Interviewer: The target is a DUF2283 domain-containing protein from Candidatus Roizmanbacteria, possibly just one domain of it: MEKNIINTIQKSLPTLFTVIKKQKKNYFSVDYDNEADVMYIAFDENKKAGDTEVYSDDILVRRRDNDLVGLTVLHASSLLKHN

The starting design is an 80-residue minibinder: MMTIESVREAVKDYAEGEPTLETWRRFKEALEEAFRSGVIKSNPKLMEAYRVARALAHFDEVSDSDMEVARRLLLRVLSR

Co-folded model of the target and the binder:
Amino acid sequence: MEKNIINTIQKSLPTLFTVIKKQKKNYFSVDYDNEADVMYIAFDENKKAGDTEVYSDDILVRRRDNDLVGLTVLHASSLLKHN
Amino acid sequence: MMTIESVREAVKDYAEGEPTLETWRRFKEALEEAFRSGVIKSNPKLMEAYRVARALAHFDEVSDSDMEVARRLLLRVLSR
Repeated sequence: MEKNIINTIQKSLPTLFTVIKKQKKNYFSVDYDNEADVMYIAFDENKKAGDTEVYSDDILVRRRDNDLVGLTVLHASSLLKHN
Repeated sequence: MMTIESVREAVKDYAEGEPTLETWRRFKEALEEAFRSGVIKSNPKLMEAYRVARALAHFDEVSDSDMEVARRLLLRVLSR
């Protein structure tokens, strides 16, 4: 179990690091609300309100002072589907 | 005790009315209580509304754009 999770994350590290290096704050967190099936990605630890925009059917983008500060992923479990 | 009808009304009142902090809070509180009481867990439309409430309640304070995005998402839910 644990080794499979580590291997999965390891495959994603180069991509994740590239994203982190593009952000001004060098901050990255992921929270998942299992009951609502919503995943929150933050690029800033500050939780102050900002402007939200619909990017796509399941992705909301949040900015503060024109900086990307987060993404909200709706129906996050659908990311695991291979259709 | 909350009913599915009262929860559905709270969703329509927010989605079809003026988005204000007061109407947003009423909507959010109604959906959170409905979820807690178990009355909506088998209702896909109202679970979508709950998801909207949770998606936009993650921050310390809801902005005008958050409230408008929530309204748009709820109108989509109601149209299905």

Where do they meet?

Designer: On the target's strands and neighbouring loops. The binder's third helix lies against target Asp33, Ala36, Val38, Tyr40 and His75. The following loop runs past target Lys47 and Arg62, and the fourth helix covers target Thr52, Val54 and Leu60. Every structure and effect here comes from a prediction model, with no binding measured.

Interviewer: Does changing Glu48 to Gln, in the binder's third helix, leave affinity intact?

Designer: Yes, predicted affinity is intact. Glu48 hydrogen-bonds to target His75, whereas the neutral Gln bonds to target Asp58. Binder Arg51 also loses its bond to that histidine, while binder Arg54 gains a salt bridge to target Glu35. The gains and losses may cancel, and the starting design stays.

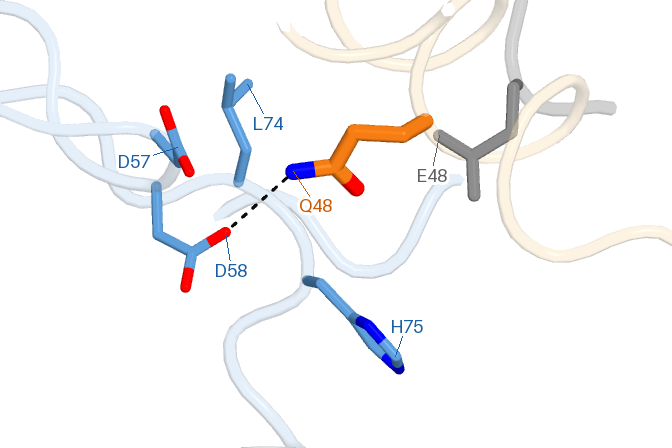
Glu48 to Gln near target Asp58 and His75, with the old side chain gray, the new one orange and target residues blue. Each close-up shows one of several predicted models, with close polar atoms joined by dashes; only those that persist from model to model count as bonds in the text.

Interviewer: With Phe59 to Tyr in the loop and Arg72 to Glu in the fourth helix, does the binder bind more tightly?

Designer: Yes, it is predicted to bind more tightly. Tyr59 rests against target Lys47 and Arg62, as Phe did, but adds a hydroxyl to those polar surroundings. Arg72 had no steady contact, and Glu72 only grazes target Val54. Binder Arg76 loses its salt bridge to target Asp57. This step cannot separate the two changes, and both enter the best design so far.

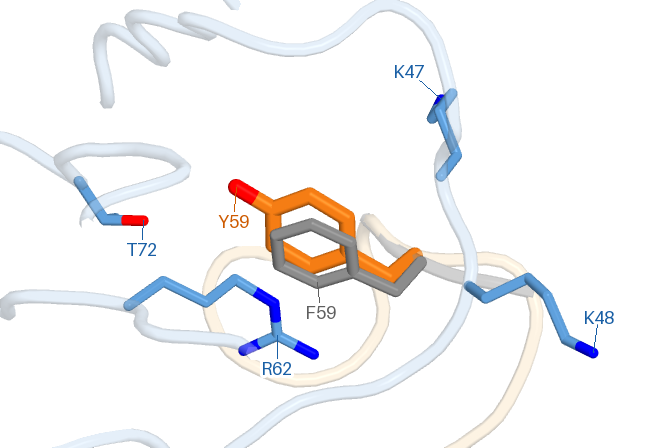
Phe59 to Tyr, with target Lys47, Lys48, Arg62 and Thr72.

Interviewer: If the loop had His58 to Lys, would the binder lose grip?

Designer: Yes, its modelled grip loosens, so His stays. His58 sits against target Tyr40 and Lys47, with a backbone hydrogen bond to the latter. Lys still touches the tyrosine and gains a salt bridge to target Asp31, but leaves target Lys47. Binder Ala55 also slips off target Val38. The new charge pair apparently cannot repay those losses.

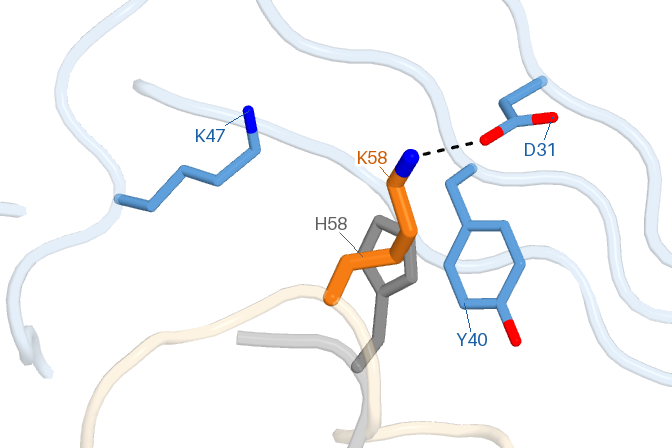
His58 to Lys, with target Asp31, Tyr40 and Lys47.

Interviewer: Does affinity survive Leu56 to Phe in the third helix together with Ser63 to Ile in the loop?

Designer: Yes, computed affinity is about the same. Phe meets target Leu60 just as Leu did. Ile has no hydroxyl, so it trades serine's hydrogen bond to the backbone of target Gly50 for nonpolar contact with target Ala49 and Gly50. Neither change is kept.

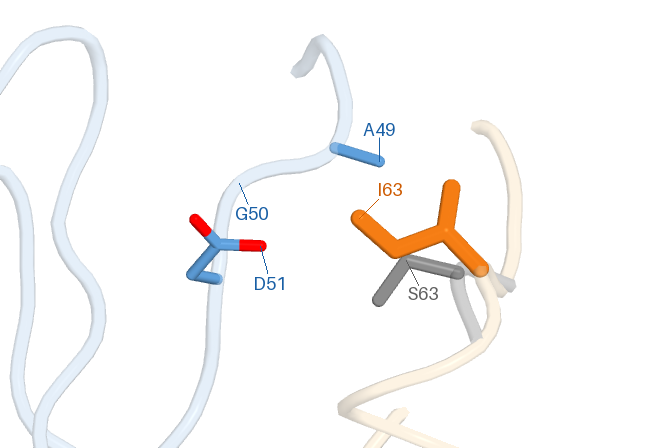
Ser63 to Ile, with target Ala49, Gly50 and Asp51.

Interviewer: Do Glu48 to Asp and, in the fourth helix, Ser65 to Ala tighten binding?

Designer: No, predicted binding is essentially unchanged, and both are set aside. The shorter Asp still hydrogen-bonds to target His75. Ala gives up serine's bond to the backbone of target Thr52 and leans on target Asp51. Binder Asp60 and Ser63 also lose hydrogen bonds, so this polar edge seems to tolerate rearrangement.

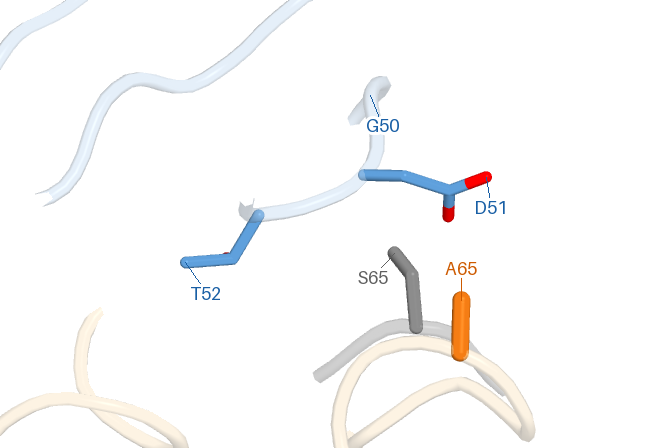
Ser65 to Ala, with target Gly50, Asp51 and Thr52.

Interviewer: Would Arg54 to Tyr, in the third helix, cost the binder its grip?

Designer: Yes, the predicted grip loosens sharply, and Arg stays. Arg54 forms a salt bridge with target Asp33, touches target Ala36 and makes a backbone hydrogen bond to target Tyr40. Tyr keeps the latter contacts and even hydrogen-bonds to the aspartate, but it is neutral. I infer that this acidic patch needs a positive partner.

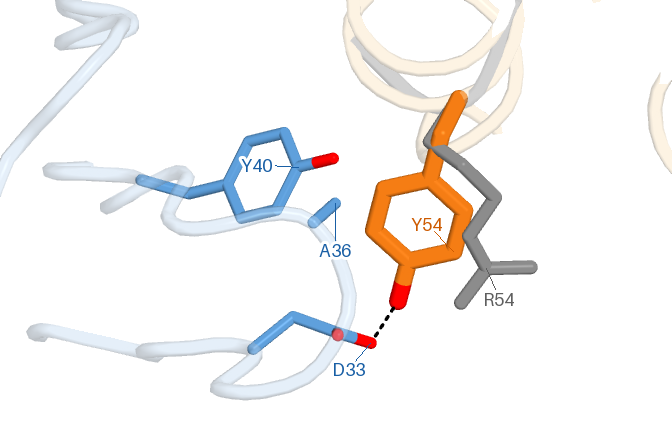
Arg54 to Tyr, with target Asp33, Ala36 and Tyr40.

Interviewer: Does His58 to Arg leave affinity intact?

Designer: No, modelled affinity drops, and the change is discarded. Like Lys, Arg touches target Tyr40 and forms a salt bridge with target Asp31, but loses histidine's hold on target Lys47. It also brings a positive charge near that lysine, which may add repulsion.

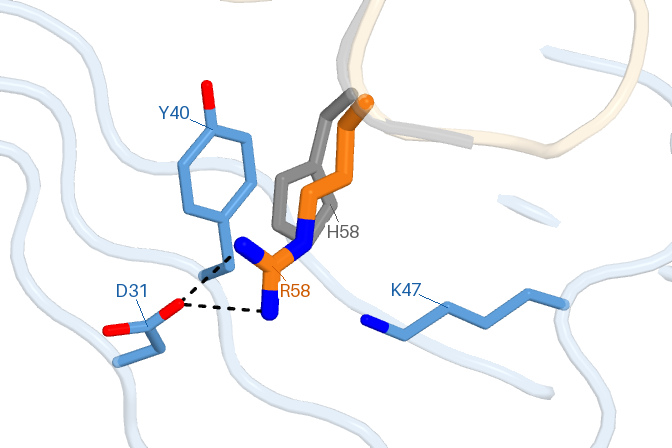
His58 to Arg, with target Asp31, Tyr40 and Lys47.

Interviewer: Does the Arg54 to Asn variant bind more tightly than the best design so far?

Designer: No, binding is predicted to be far weaker. Asn preserves the contact with target Ala36 and the backbone bond to target Tyr40, but this short, neutral side chain no longer engages target Asp33. The missing salt bridge is again the likely cause, and Arg remains.

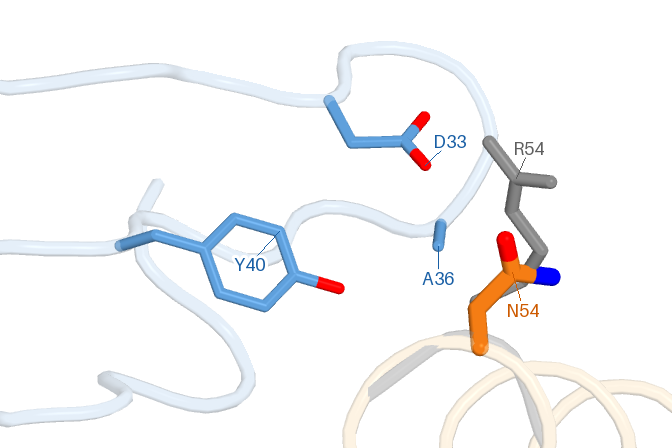
Arg54 to Asn, with target Asp33, Ala36 and Tyr40.

Interviewer: With Leu56 to Phe and, in the loop, Glu61 to Val, would the binder lose grip?

Designer: No, its computed grip stays the same. The larger Phe reaches target Thr52 as well as Leu60, while Val, like Glu before it, only brushes target Ala49. Binder Ala55 comes off target Val38, as in the other step with Phe56. Extra bulk seems to shift contacts without a net benefit, so neither change carries forward.

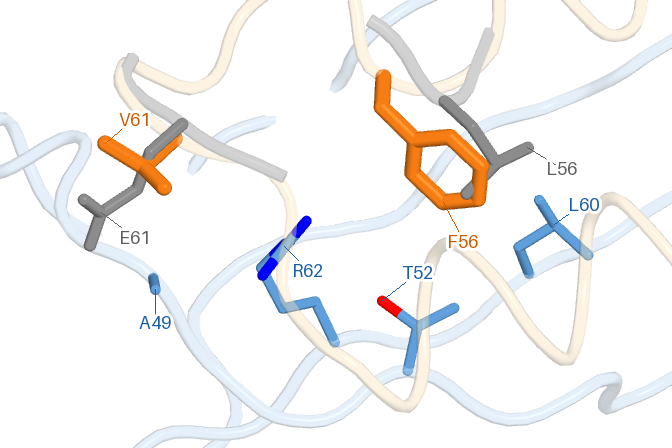
Leu56 to Phe and Glu61 to Val, with target Ala49, Thr52, Leu60 and Arg62.

Interviewer: Is affinity intact after changing Tyr59 back to Phe?

Designer: No, predicted affinity drops. Phe still meets target Arg62 but loses target Lys47. Because binder Glu72 remains, this step isolates the tyrosine and suggests that it contributed to the earlier gain. Its hydroxyl may help seat the ring among charged neighbours, although it shows no hydrogen bond in the best design so far. Tyr stays.

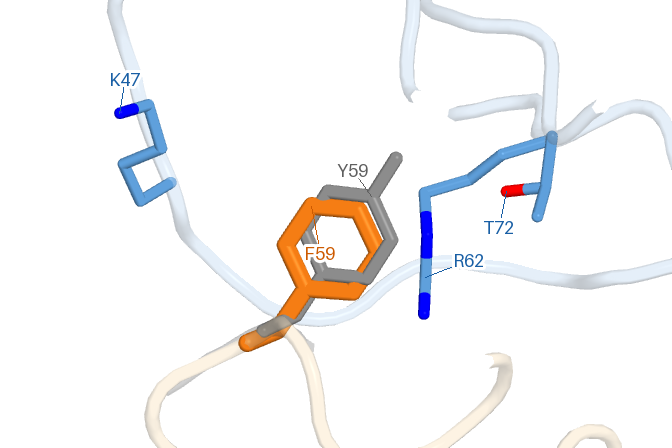
Tyr59 to Phe, with target Lys47, Arg62 and Thr72.

Interviewer: Does Asp60 to Ser, next along the loop, make binding tighter?

Designer: No, modelled binding is essentially unchanged, so Asp stays. Asp60 lies against target Lys47, and their backbones share a hydrogen bond. Ser loses that bond and hardly reaches the lysine, which suggests that this contact carries little weight.

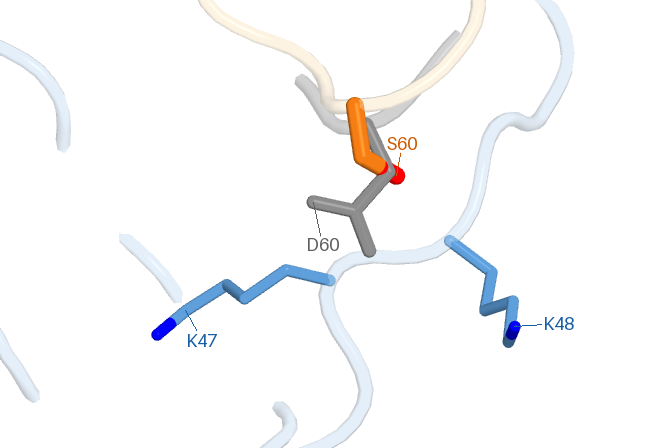
Asp60 to Ser, with target Lys47 and Lys48.

Interviewer: Would Asp60 to Glu loosen the grip?

Designer: No, the predicted grip holds steady. Glu keeps the charge, the backbone bond and the contact with target Lys47. Its extra length finds no new partner, and it is not adopted.

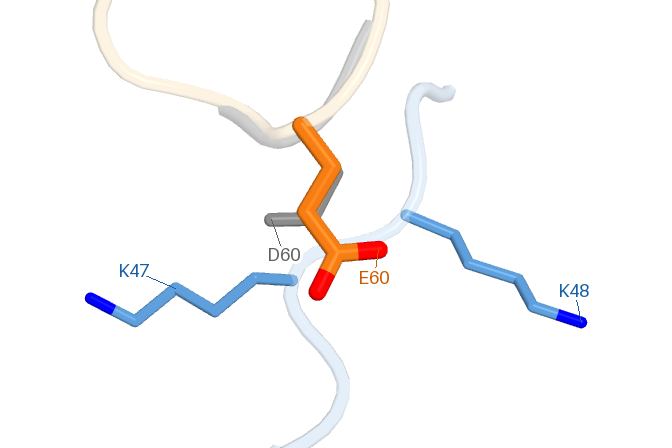
Asp60 to Glu, with target Lys47 and Lys48.

Interviewer: Does His58 to Gln preserve affinity?

Designer: No, computed affinity drops. Gln touches only target Tyr40, and both it and binder Tyr59 lose contact with target Lys47. Since Gln is neutral, charge alone cannot explain the results here. All three replacements lose the hold on that lysine, so the compact histidine ring probably seats the loop best. It stays.

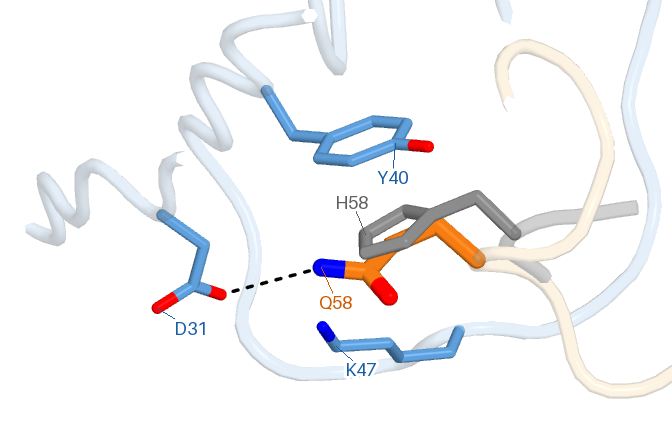
His58 to Gln, with target Asp31, Tyr40 and Lys47.

Interviewer: Does Arg54 to His, with Asp66 to Gln in the fourth helix, give tighter binding?

Designer: No, predicted binding is far weaker, and neither is kept. His hydrogen-bonds to target Asp33 but loses the salt bridge and the backbone bond to target Tyr40. Gln66 gives up a salt bridge to target Arg62 and a hydrogen bond to target Thr52, touching target Ala49 instead. The result fits the other replacements of Arg54, but I cannot divide the loss between these changes.

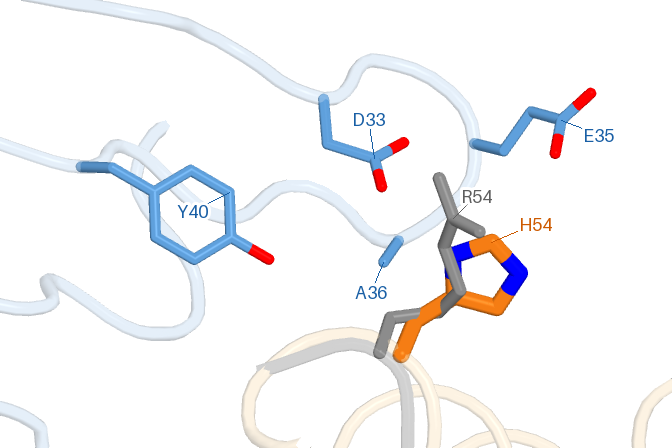
Arg54 to His, with target Asp33, Glu35, Ala36 and Tyr40.

Interviewer: If the third helix had Tyr50 to Phe, would the binder lose grip?

Designer: No, its grip is predicted to tighten, making this the best design so far. Both rings lie against target Glu35 and Ala36, so the contacts do not explain the gain. One possibility is that removing a hydroxyl with no steady partner makes the ring easier to bury.

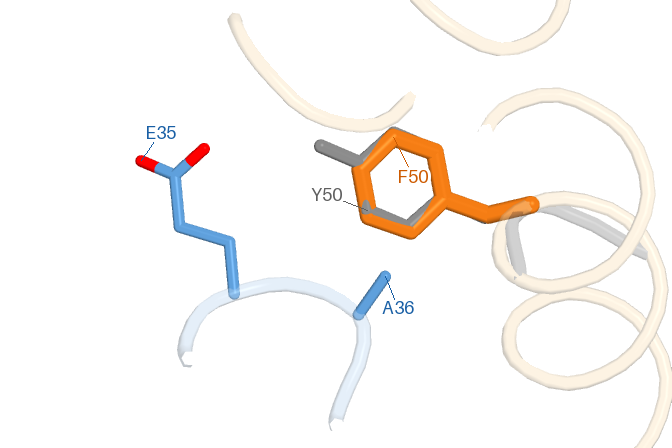
Tyr50 to Phe, with target Glu35 and Ala36.

Interviewer: Do Arg51 to Asn and Ala55 to Asp, both in that helix, leave affinity intact?

Designer: No, predicted affinity falls steeply, and both are discarded. Arg51 hydrogen-bonds to target His75 and the backbone of target Ala36, and stretches across target Val38 and Leu74. Ala55 also rests on that valine. The variant cannot be placed reliably on the target, so its contacts are unknown. Shortening the arginine or putting a charge against the valine could each be responsible.

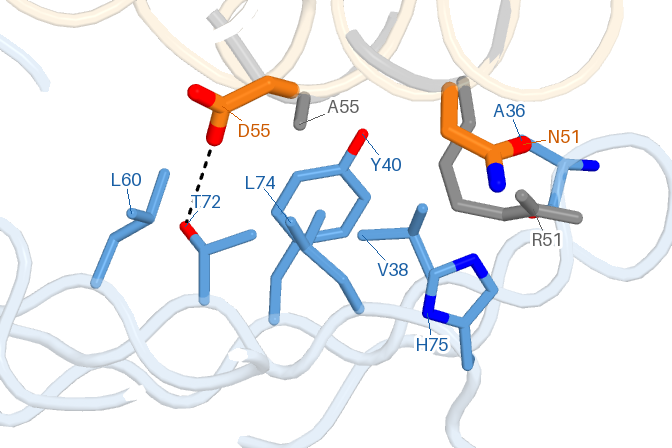
Arg51 to Asn and Ala55 to Asp, with target Ala36, Val38, Leu74 and His75.

Interviewer: Does Met1 to Ser, at the binder's N-terminus, tighten binding?

Designer: No, modelled binding is essentially unchanged. Neither residue has a steady contact with the target, and Met stays.

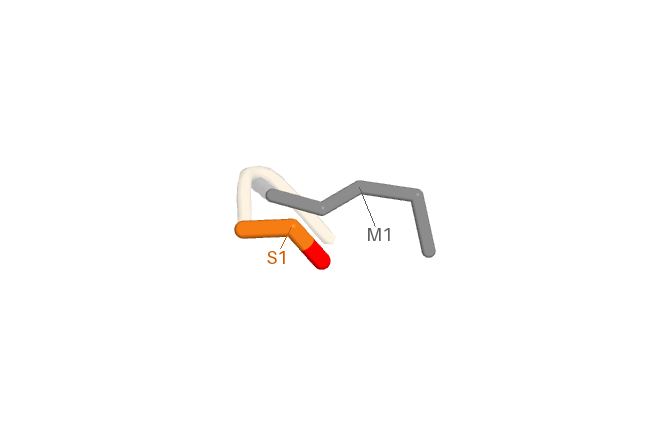
Met1 to Ser, with no target residue close enough to be drawn.

Interviewer: Which design is best overall?

Designer: The one carrying Tyr50 to Phe, Phe59 to Tyr and Arg72 to Glu. It has a confidently modelled interface and is predicted to bind better than the starting design.

Its sequence is: MMTIESVREAVKDYAEGEPTLETWRRFKEALEEAFRSGVIKSNPKLMEAFRVARALAHYDEVSDSDMEVARELLLRVLSR

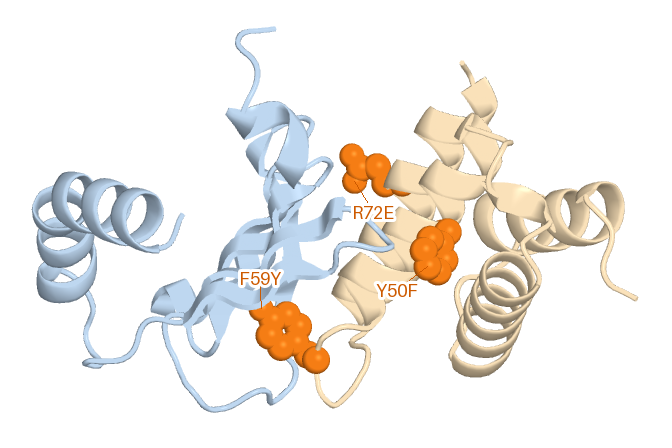
The final complex, with the target pale blue, the binder pale orange and side chains that differ from the start as orange spheres.

Interviewer: What does this target want from a binder?

Designer: The predictions favor Arg at binder position 54, pairing with target Asp33 and, in the final design, Glu35. They favor His58 beside target Tyr40 and Lys47, Tyr59 against target Lys47 and Arg62, and the plain Phe50 ring over target Glu35 and Ala36.

Keeping the binder's long Arg51, small Ala55 and acidic Asp66 looks prudent, though these change only in paired steps. Binder Leu56, Val69 and Leu73 provide nonpolar cover for target Leu60, while binder positions 48, 60, 61, 63 and 65 tolerate the substitutions tried.

The predictions argue against removing the positive charge at binder position 54, replacing the ring at 58 with a flexible side chain, even for a new salt bridge, or combining a short residue at 51 with an acid at 55.